The target was a chemotaxis phosphatase CheX-like domain-containing protein from Thermodesulfobacteriota.

Target sequence: MDLDLQKQIIDSTQAVFDTMLMMPLTPGMSLAEKVYEFKNSISGMLGFAGEIQGMLTIHCPQEVAFAITSALLGMDVDEVDADVKDTVGEMANMILGGIKDGFTEHGVEINLAVPTVLAGRSYRVSGMDDASWTTVPFYLDEGELLVELKLKAPK

Starting minibinder sequence: GILKFKVEDEELEEALEELEEKYDLDISFGDDGSPSLTSDEQDVEAEVYGDAAIFKVAGKYLVVLGDEVFLVDEDDEDDVEEVLDYVEEKLQ

Structure prediction before any mutation:
């Protein structure tokens, strides 16, 4: 399969922010090294399986998550609560949904699991460390978020 | 020992409440079984792949696999290995 994973991540993430949030994003260059550690952040993590298996993760500093939640729900947000966590999980769902459409166009079918959401002052996230990976940073006025896609063929 | 639950079990809610109060955690599951954890004071390590989420927090493993939930003390090394092997098998 010759999918351009950086392009898939960028296209899907920008489409979600454009259509659902009306928030401008600037994509950066794919990262050279994995990021495992996060502080004052919320992460949404969503596995998938099928003709290929993988995981999509979105990592948001809390200020970015507050901005996204405010845009989606139309209200002020200043603390991590159920709405913020649900929003980050739904962002993972929507972004992976767009990537799934790109896979379908290339003849690859996948099924999405349910998201896992983790928030806190200090945490690490890992998984599928032997998989190929692509992480794209996106820049907002409120900070930098990361979208990471990991893939491998089913065993 | 290994404590095993289904996501909708009342016994799970009771077990998690004790953990939440002691360590200032907020652990919940959505209508679709999606796990959510907030930790203001404890460091967390999470591994996620497929239908599985494995949280290591406050000396415990909280393992979510679909609608199955496992809670194991990290010091119970054989039990931890048993649960992690089960998860690996299910994800193959």
């Amino acid at each position: 399969m010759d999918l351009d994973l950086q392009k898939q991540i960028i296209d899907s993430t920008q489409a979600v922010f454009d259509t659902m949030l009306m928030m401008p994003l600037t994509p950066g260059m794919s990262l050279a090294e994995k990021v495992y550690e996060f502080k004052n952040s919320i992460s949404g993590m969503l596995g998938f399986a099928g003709e290929i298996q993988g995981m999509l993760t979105i990592h948001c500093p809390q200020e970015v998550a507050f901005a996204i939640t405010s845009a989606l729900l139309g209200m002020d947000v200043d603390e991590v609560d159920a709405d913020v966590k649900d929003t980050v999980g739904e962002m993972a769902n929507m972004i992976l949904g767009g990537i799934k459409d790109g896979f379908t166009e290339h003849g690859v079918e996948i099924n999405l699991a349910v998201p896992t959401v983790l928030a806190g002052r200090s945490y690490r996230v890992s998984g599928m460390d032997d998989a190929s990976w692509t992480t794209v940073p996106f820049y907002l006025d409120e900070g930098e978020l990361l979208v990471e896609l990991k893939l491998k063929a089913p065993k | 020992g290994i404590l095993k639950f289904k996501v909708e079990d009342e016994e799970l809610e009771e077990a998690l409440e004790e953990l939440e109060e002691k360590y200032d955690l907020d652990i919940s599951f959505g209508d679709d079984g999606s796990p959510s954890l907030t930790s203001d004071e404890q460091d967390v390590e999470a591994e996620v792949y497929g239908d599985a989420a494995i949280f290591k927090v406050a000396g415990k493993y909280l393992v979510v696999l679909g609608d199955e939930v496992f809670l194991v003390d990290e010091d119970d090394e054989d039990d931890v290995e048993e649960v992690l092997d089960y998860v690996e098998e299910k994800l193959q």

None of these binders was made or assayed; all structures and binding effects are predictions.

Against the starting design, the variant carrying P35->I, L37->E and E41->Q lost heavily on predicted affinity. In the binder's third strand, P35 had rested on target T116 and L37 on target L118, while loop residue E41 had made a backbone hydrogen bond to target R121. The variant could not be placed reliably on the target. A charge in place of the nonpolar L37 was a plausible cause, although the three mutations could not be judged separately.

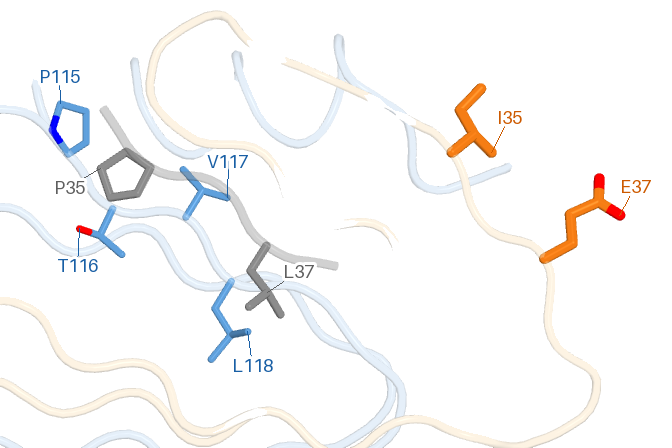
P35->I and L37->E laid onto the earlier pose near target P115, T116, V117 and L118, with old side chains gray, new ones orange and target residues blue. In every panel, a dashed line is a polar contact in that particular model; a bond that most other predictions lack is treated as absent in the text.

With F55->T, in its fifth strand, the binder was predicted to bind much less strongly. The phenylalanine had lain against target T116, and threonine hydrogen-bonded to it instead. The binder shifted, gaining a salt bridge from D40 to target R121 but losing the one from D26 to target K85, along with contacts at target V114 and A119. The ring's bulk probably helped seat the binder.

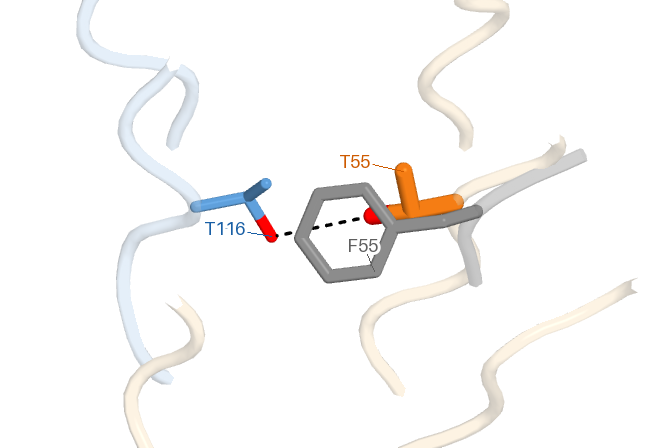
F55->T beside target T116, with the old binder laid onto the new pose.

Modelled binding under L37->A was severely impaired. Alanine kept the backbone hydrogen bonds to target V117 and A119 but no longer reached target L118, and backbone bonds to target R121 and S126 were lost elsewhere. Strand pairing apparently needed the support of a sizeable nonpolar side chain here.

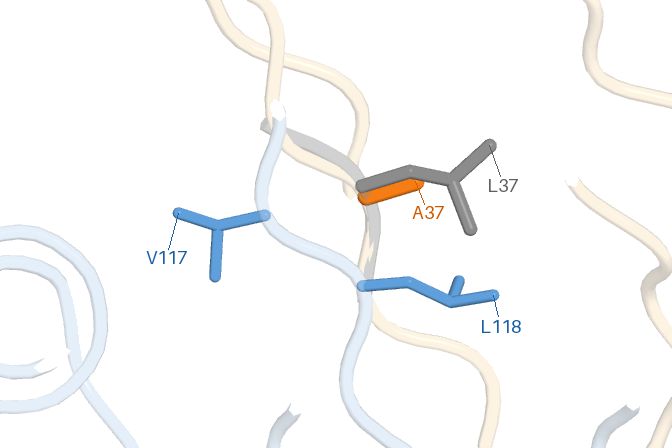
L37->A beside target V117 and L118.

The variant combining V44->H, A46->F and Y49->F fell far below the working design, still the starting sequence, in computed affinity. In the binder's fourth strand, V44 had touched target L118, A46 had paired with the backbone of target R124 and S126, and Y49 had met target M128. No dependable arrangement of the complex emerged. Rings at positions 44 and 46 may have crowded the paired strands.

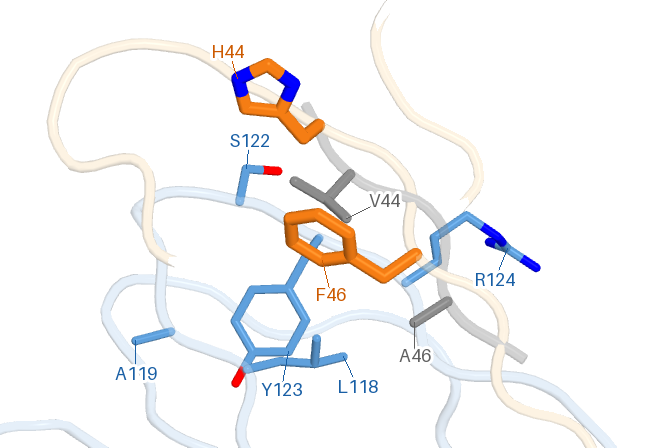
A46->F and V44->H near target L118, A119, S122, Y123 and R124.

Given S39->E, the binder was expected to bind less strongly. This third-strand serine had paired through its backbone with target A119 and R121. Glutamate kept only the A119 pairing, though it touched target G120 and hydrogen-bonded to the backbone of target R121 and S122. Binder D40, E41 and V48 also lost backbone bonds, suggesting that the new contacts did not repay the disturbance to the main chain.

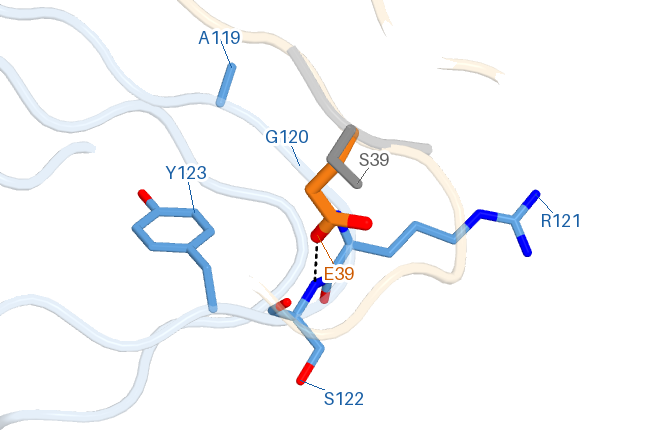
S39->E beside target residues A119 through Y123.

Predicted binding under Y49->L was essentially preserved. Tyrosine had leaned on target M128, whereas leucine only grazed it, so that contact seemed to contribute little. The mutation was not carried forward.

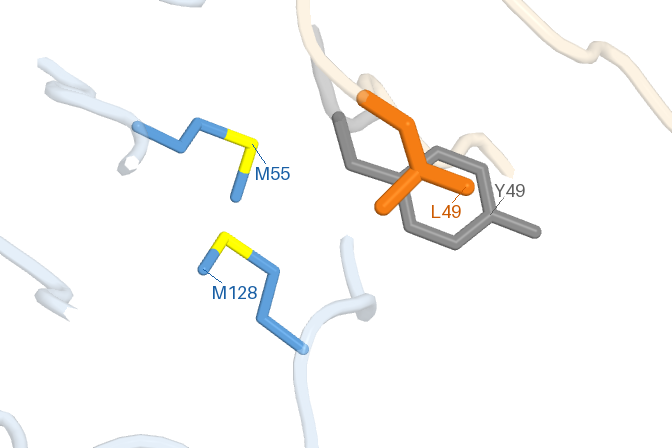
Y49->L near target M55 and M128.

Against the working design, the V48->I variant roughly tied on modelled affinity. Like valine, isoleucine nestled against target M45, M55 and T116 and paired with the backbone of target S126. The extra carbon found no new partner, and valine stayed.

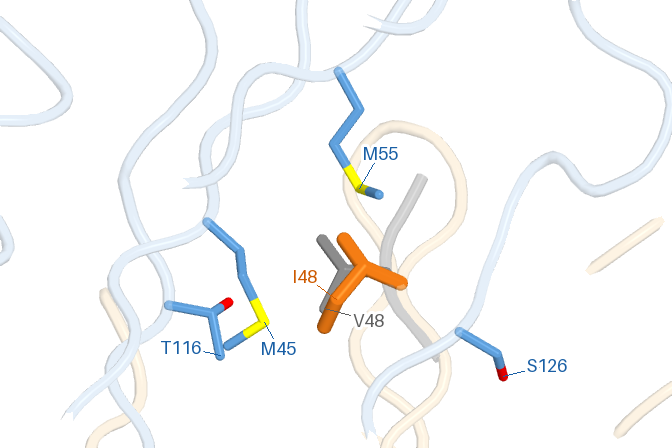
V48->I among target M45, M55, T116 and S126.

When mutated by L37->R, T38->S and L91->Y, the binder was predicted to hold the target far less strongly. L37 had covered target L118, and T38 had touched target A119 and hydrogen-bonded to target K85. L91, in the binder's second helix, had made no lasting contact. The variant's position was too uncertain to assign new contacts, but losing the leucine at 37 was the likeliest cause, given the effect of L37->A alone.

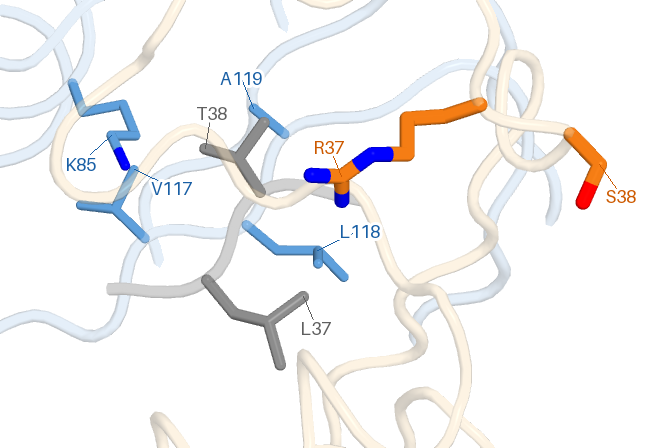
T38->S and L37->R laid onto the earlier pose near target K85, V117, L118 and A119.

Under S36->A, S39->A and A53->S, computed binding was about the same. Binder position 36 gave up its hydrogen bond to target K85, while position 53, in the fifth strand, exchanged packing against target T116 for a hydrogen bond to it. A39 kept the backbone pairing with target A119 and R121, suggesting that a small residue sufficed there, with or without a hydroxyl. None of the three was adopted.

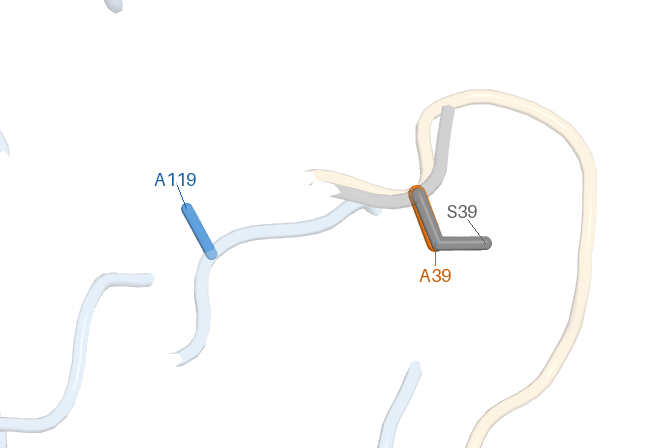
S39->A beside target A119.

The A46->L variant beat the working design on predicted affinity. Alanine had offered only backbone hydrogen bonds to target R124 and S126. Leucine kept these and extended from the fourth strand to target M45, T116 and L118, probably filling a largely nonpolar space that a methyl group had left open. Phenylalanine may have fitted that space less well, but it had been tried only alongside other mutations. This variant became the working design.

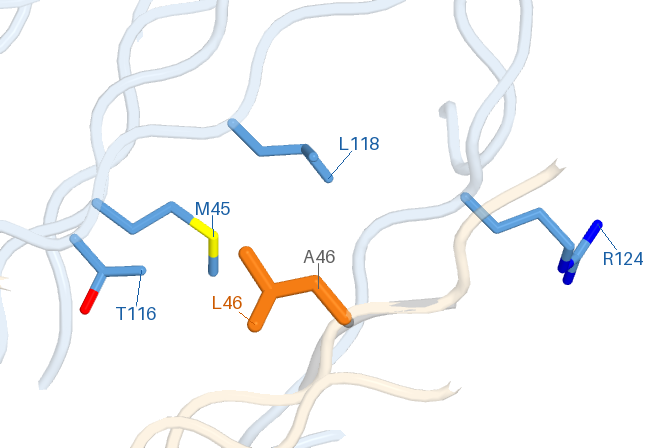
A46->L among target M45, T116, L118 and R124.

With P35->V, V48->M and Y49->K added, the binder was expected to bind more strongly still. V35 kept proline's contacts with target T116 and V117 and added a backbone hydrogen bond to target P115, consistent with valine having the amide hydrogen that proline lacks. In the L46 design, V48 had touched the side chains of target M45 and M55; the longer methionine reached target T116 as well, while binder L46 and A53 lost contact with it. K49 let go of target M128, and binder E47 no longer sat near the like charge of target D129. No single mutation could be credited, and all three entered the working design.

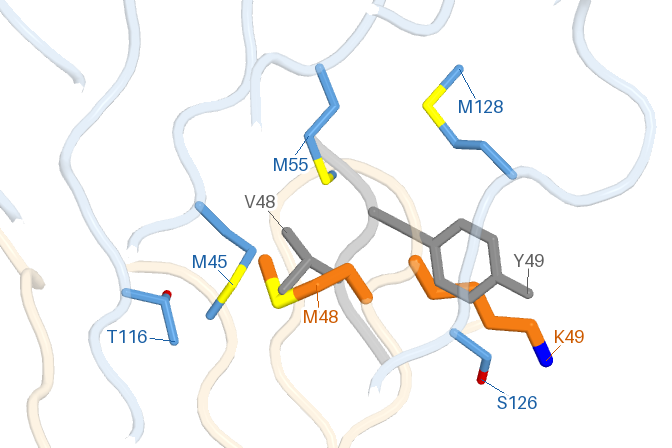
V48->M and Y49->K near target M45, M55, T116, S126 and M128.

Modelled binding under D40->S, Q42->N and F55->K was greatly impaired. Binder loop positions 40 and 42 only skimmed the target before and after. Lysine at 55, however, scarcely reached target T116, where the ring had rested. The salt bridge from binder D26 to target K85 disappeared, as did the packing of V35 on target T116 and T38 on target A119. The resemblance to F55->T pointed to the missing phenylalanine as the probable cause.

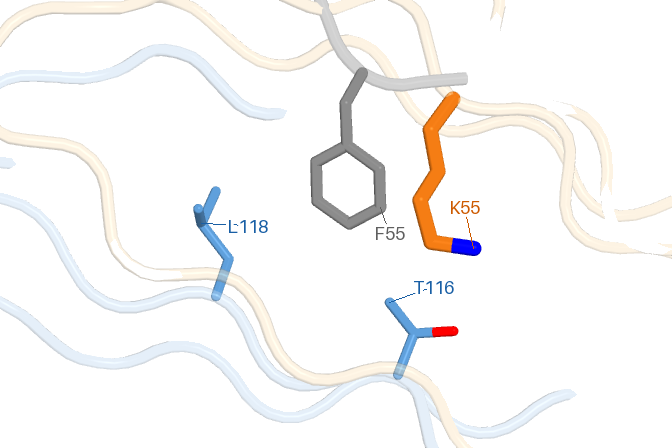
F55->K near target T116 and L118.

The variant with V35->H, E41->K and E47->M came about level with the working design on computed affinity. H35 retained valine's contacts and added a hydrogen bond to target T116. K41 lost the backbone bond to target R121, and M47, like the glutamate before it, merely brushed target S126 and G127. The gains and losses may have cancelled or simply been small, and the mutations were not kept.

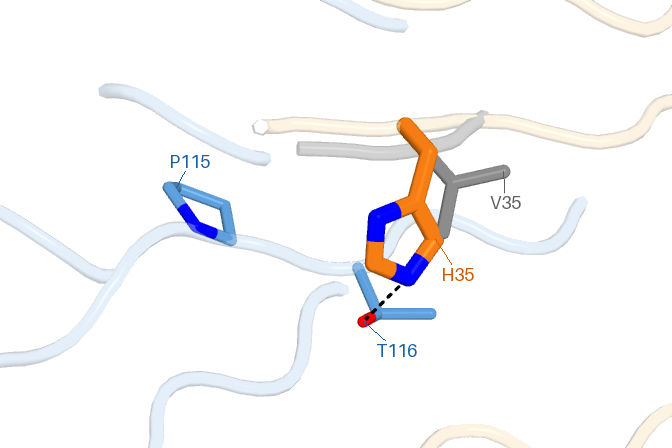
V35->H beside target P115 and T116.

Carrying D40->N, the binder was predicted to bind about as strongly as before. Either residue in this loop made only glancing contact with target R121, so the negative charge appeared dispensable. The working design was unchanged.

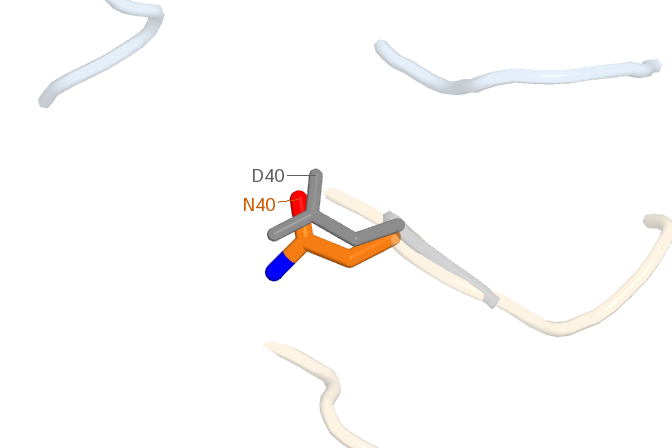
D40->N, with no target residue close enough to be drawn.

Under L46->I, E47->L and M48->R, predicted binding was sharply impaired. The fourth strand kept its backbone pairing. I46 still met target M45 and L118 and added target V125, while L47 settled against target S126. R48 lost target T116 but remained against target M45 and M55. The contacts alone did not explain so large a loss. Holding a charge against two methionines was a plausible penalty, although the arginine was never tried alone.

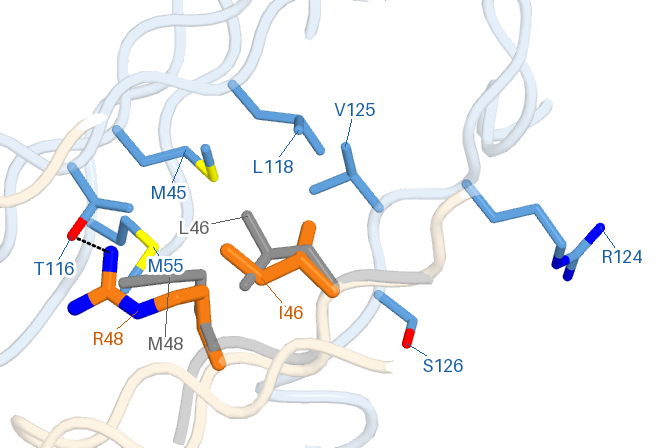
L46->I and M48->R among target M45, M55, T116, L118, R124, V125 and S126.

The best design overall carried P35->V, A46->L, V48->M and Y49->K. Its interface was modelled with confidence, and it was predicted to bind better than the starting design.

Final sequence: GILKFKVEDEELEEALEELEEKYDLDISFGDDGSVSLTSDEQDVELEMKGDAAIFKVAGKYLVVLGDEVFLVDEDDEDDVEEVLDYVEEKLQ

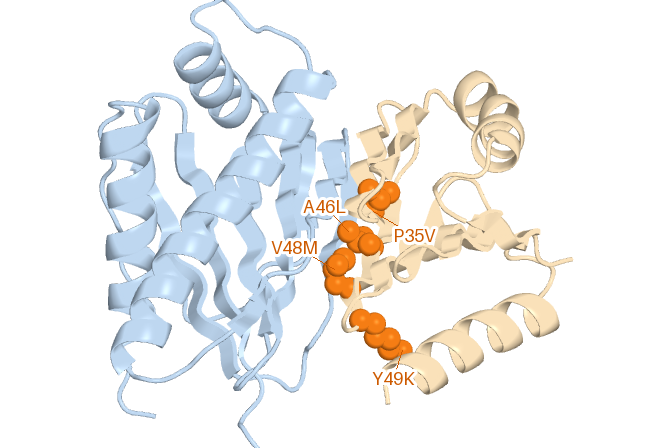
The final complex, with the target pale blue, the binder pale orange and the side chains that differ from the start as orange spheres.

The predictions favored a binder whose third and fourth strands paired with the target backbone between P115 and S126, backed by nonpolar side chains. The clearest preferences were for leucine at binder position 37 against target L118, leucine at 46 against target M45 and L118, and phenylalanine at 55 against target T116. Binder position 48 suited valine, isoleucine or methionine against target M45 and M55. Valine or histidine at 35 allowed an extra backbone bond, a small residue suited 39, and positions 40 and 49 tolerated change. The predictions disfavored shrinking binder L37 or F55 and placing glutamate at 39. Less certainly, because the evidence came from combined mutations, they also disfavored charges at 37, 48 or 55, and rings at 44 and 46 together.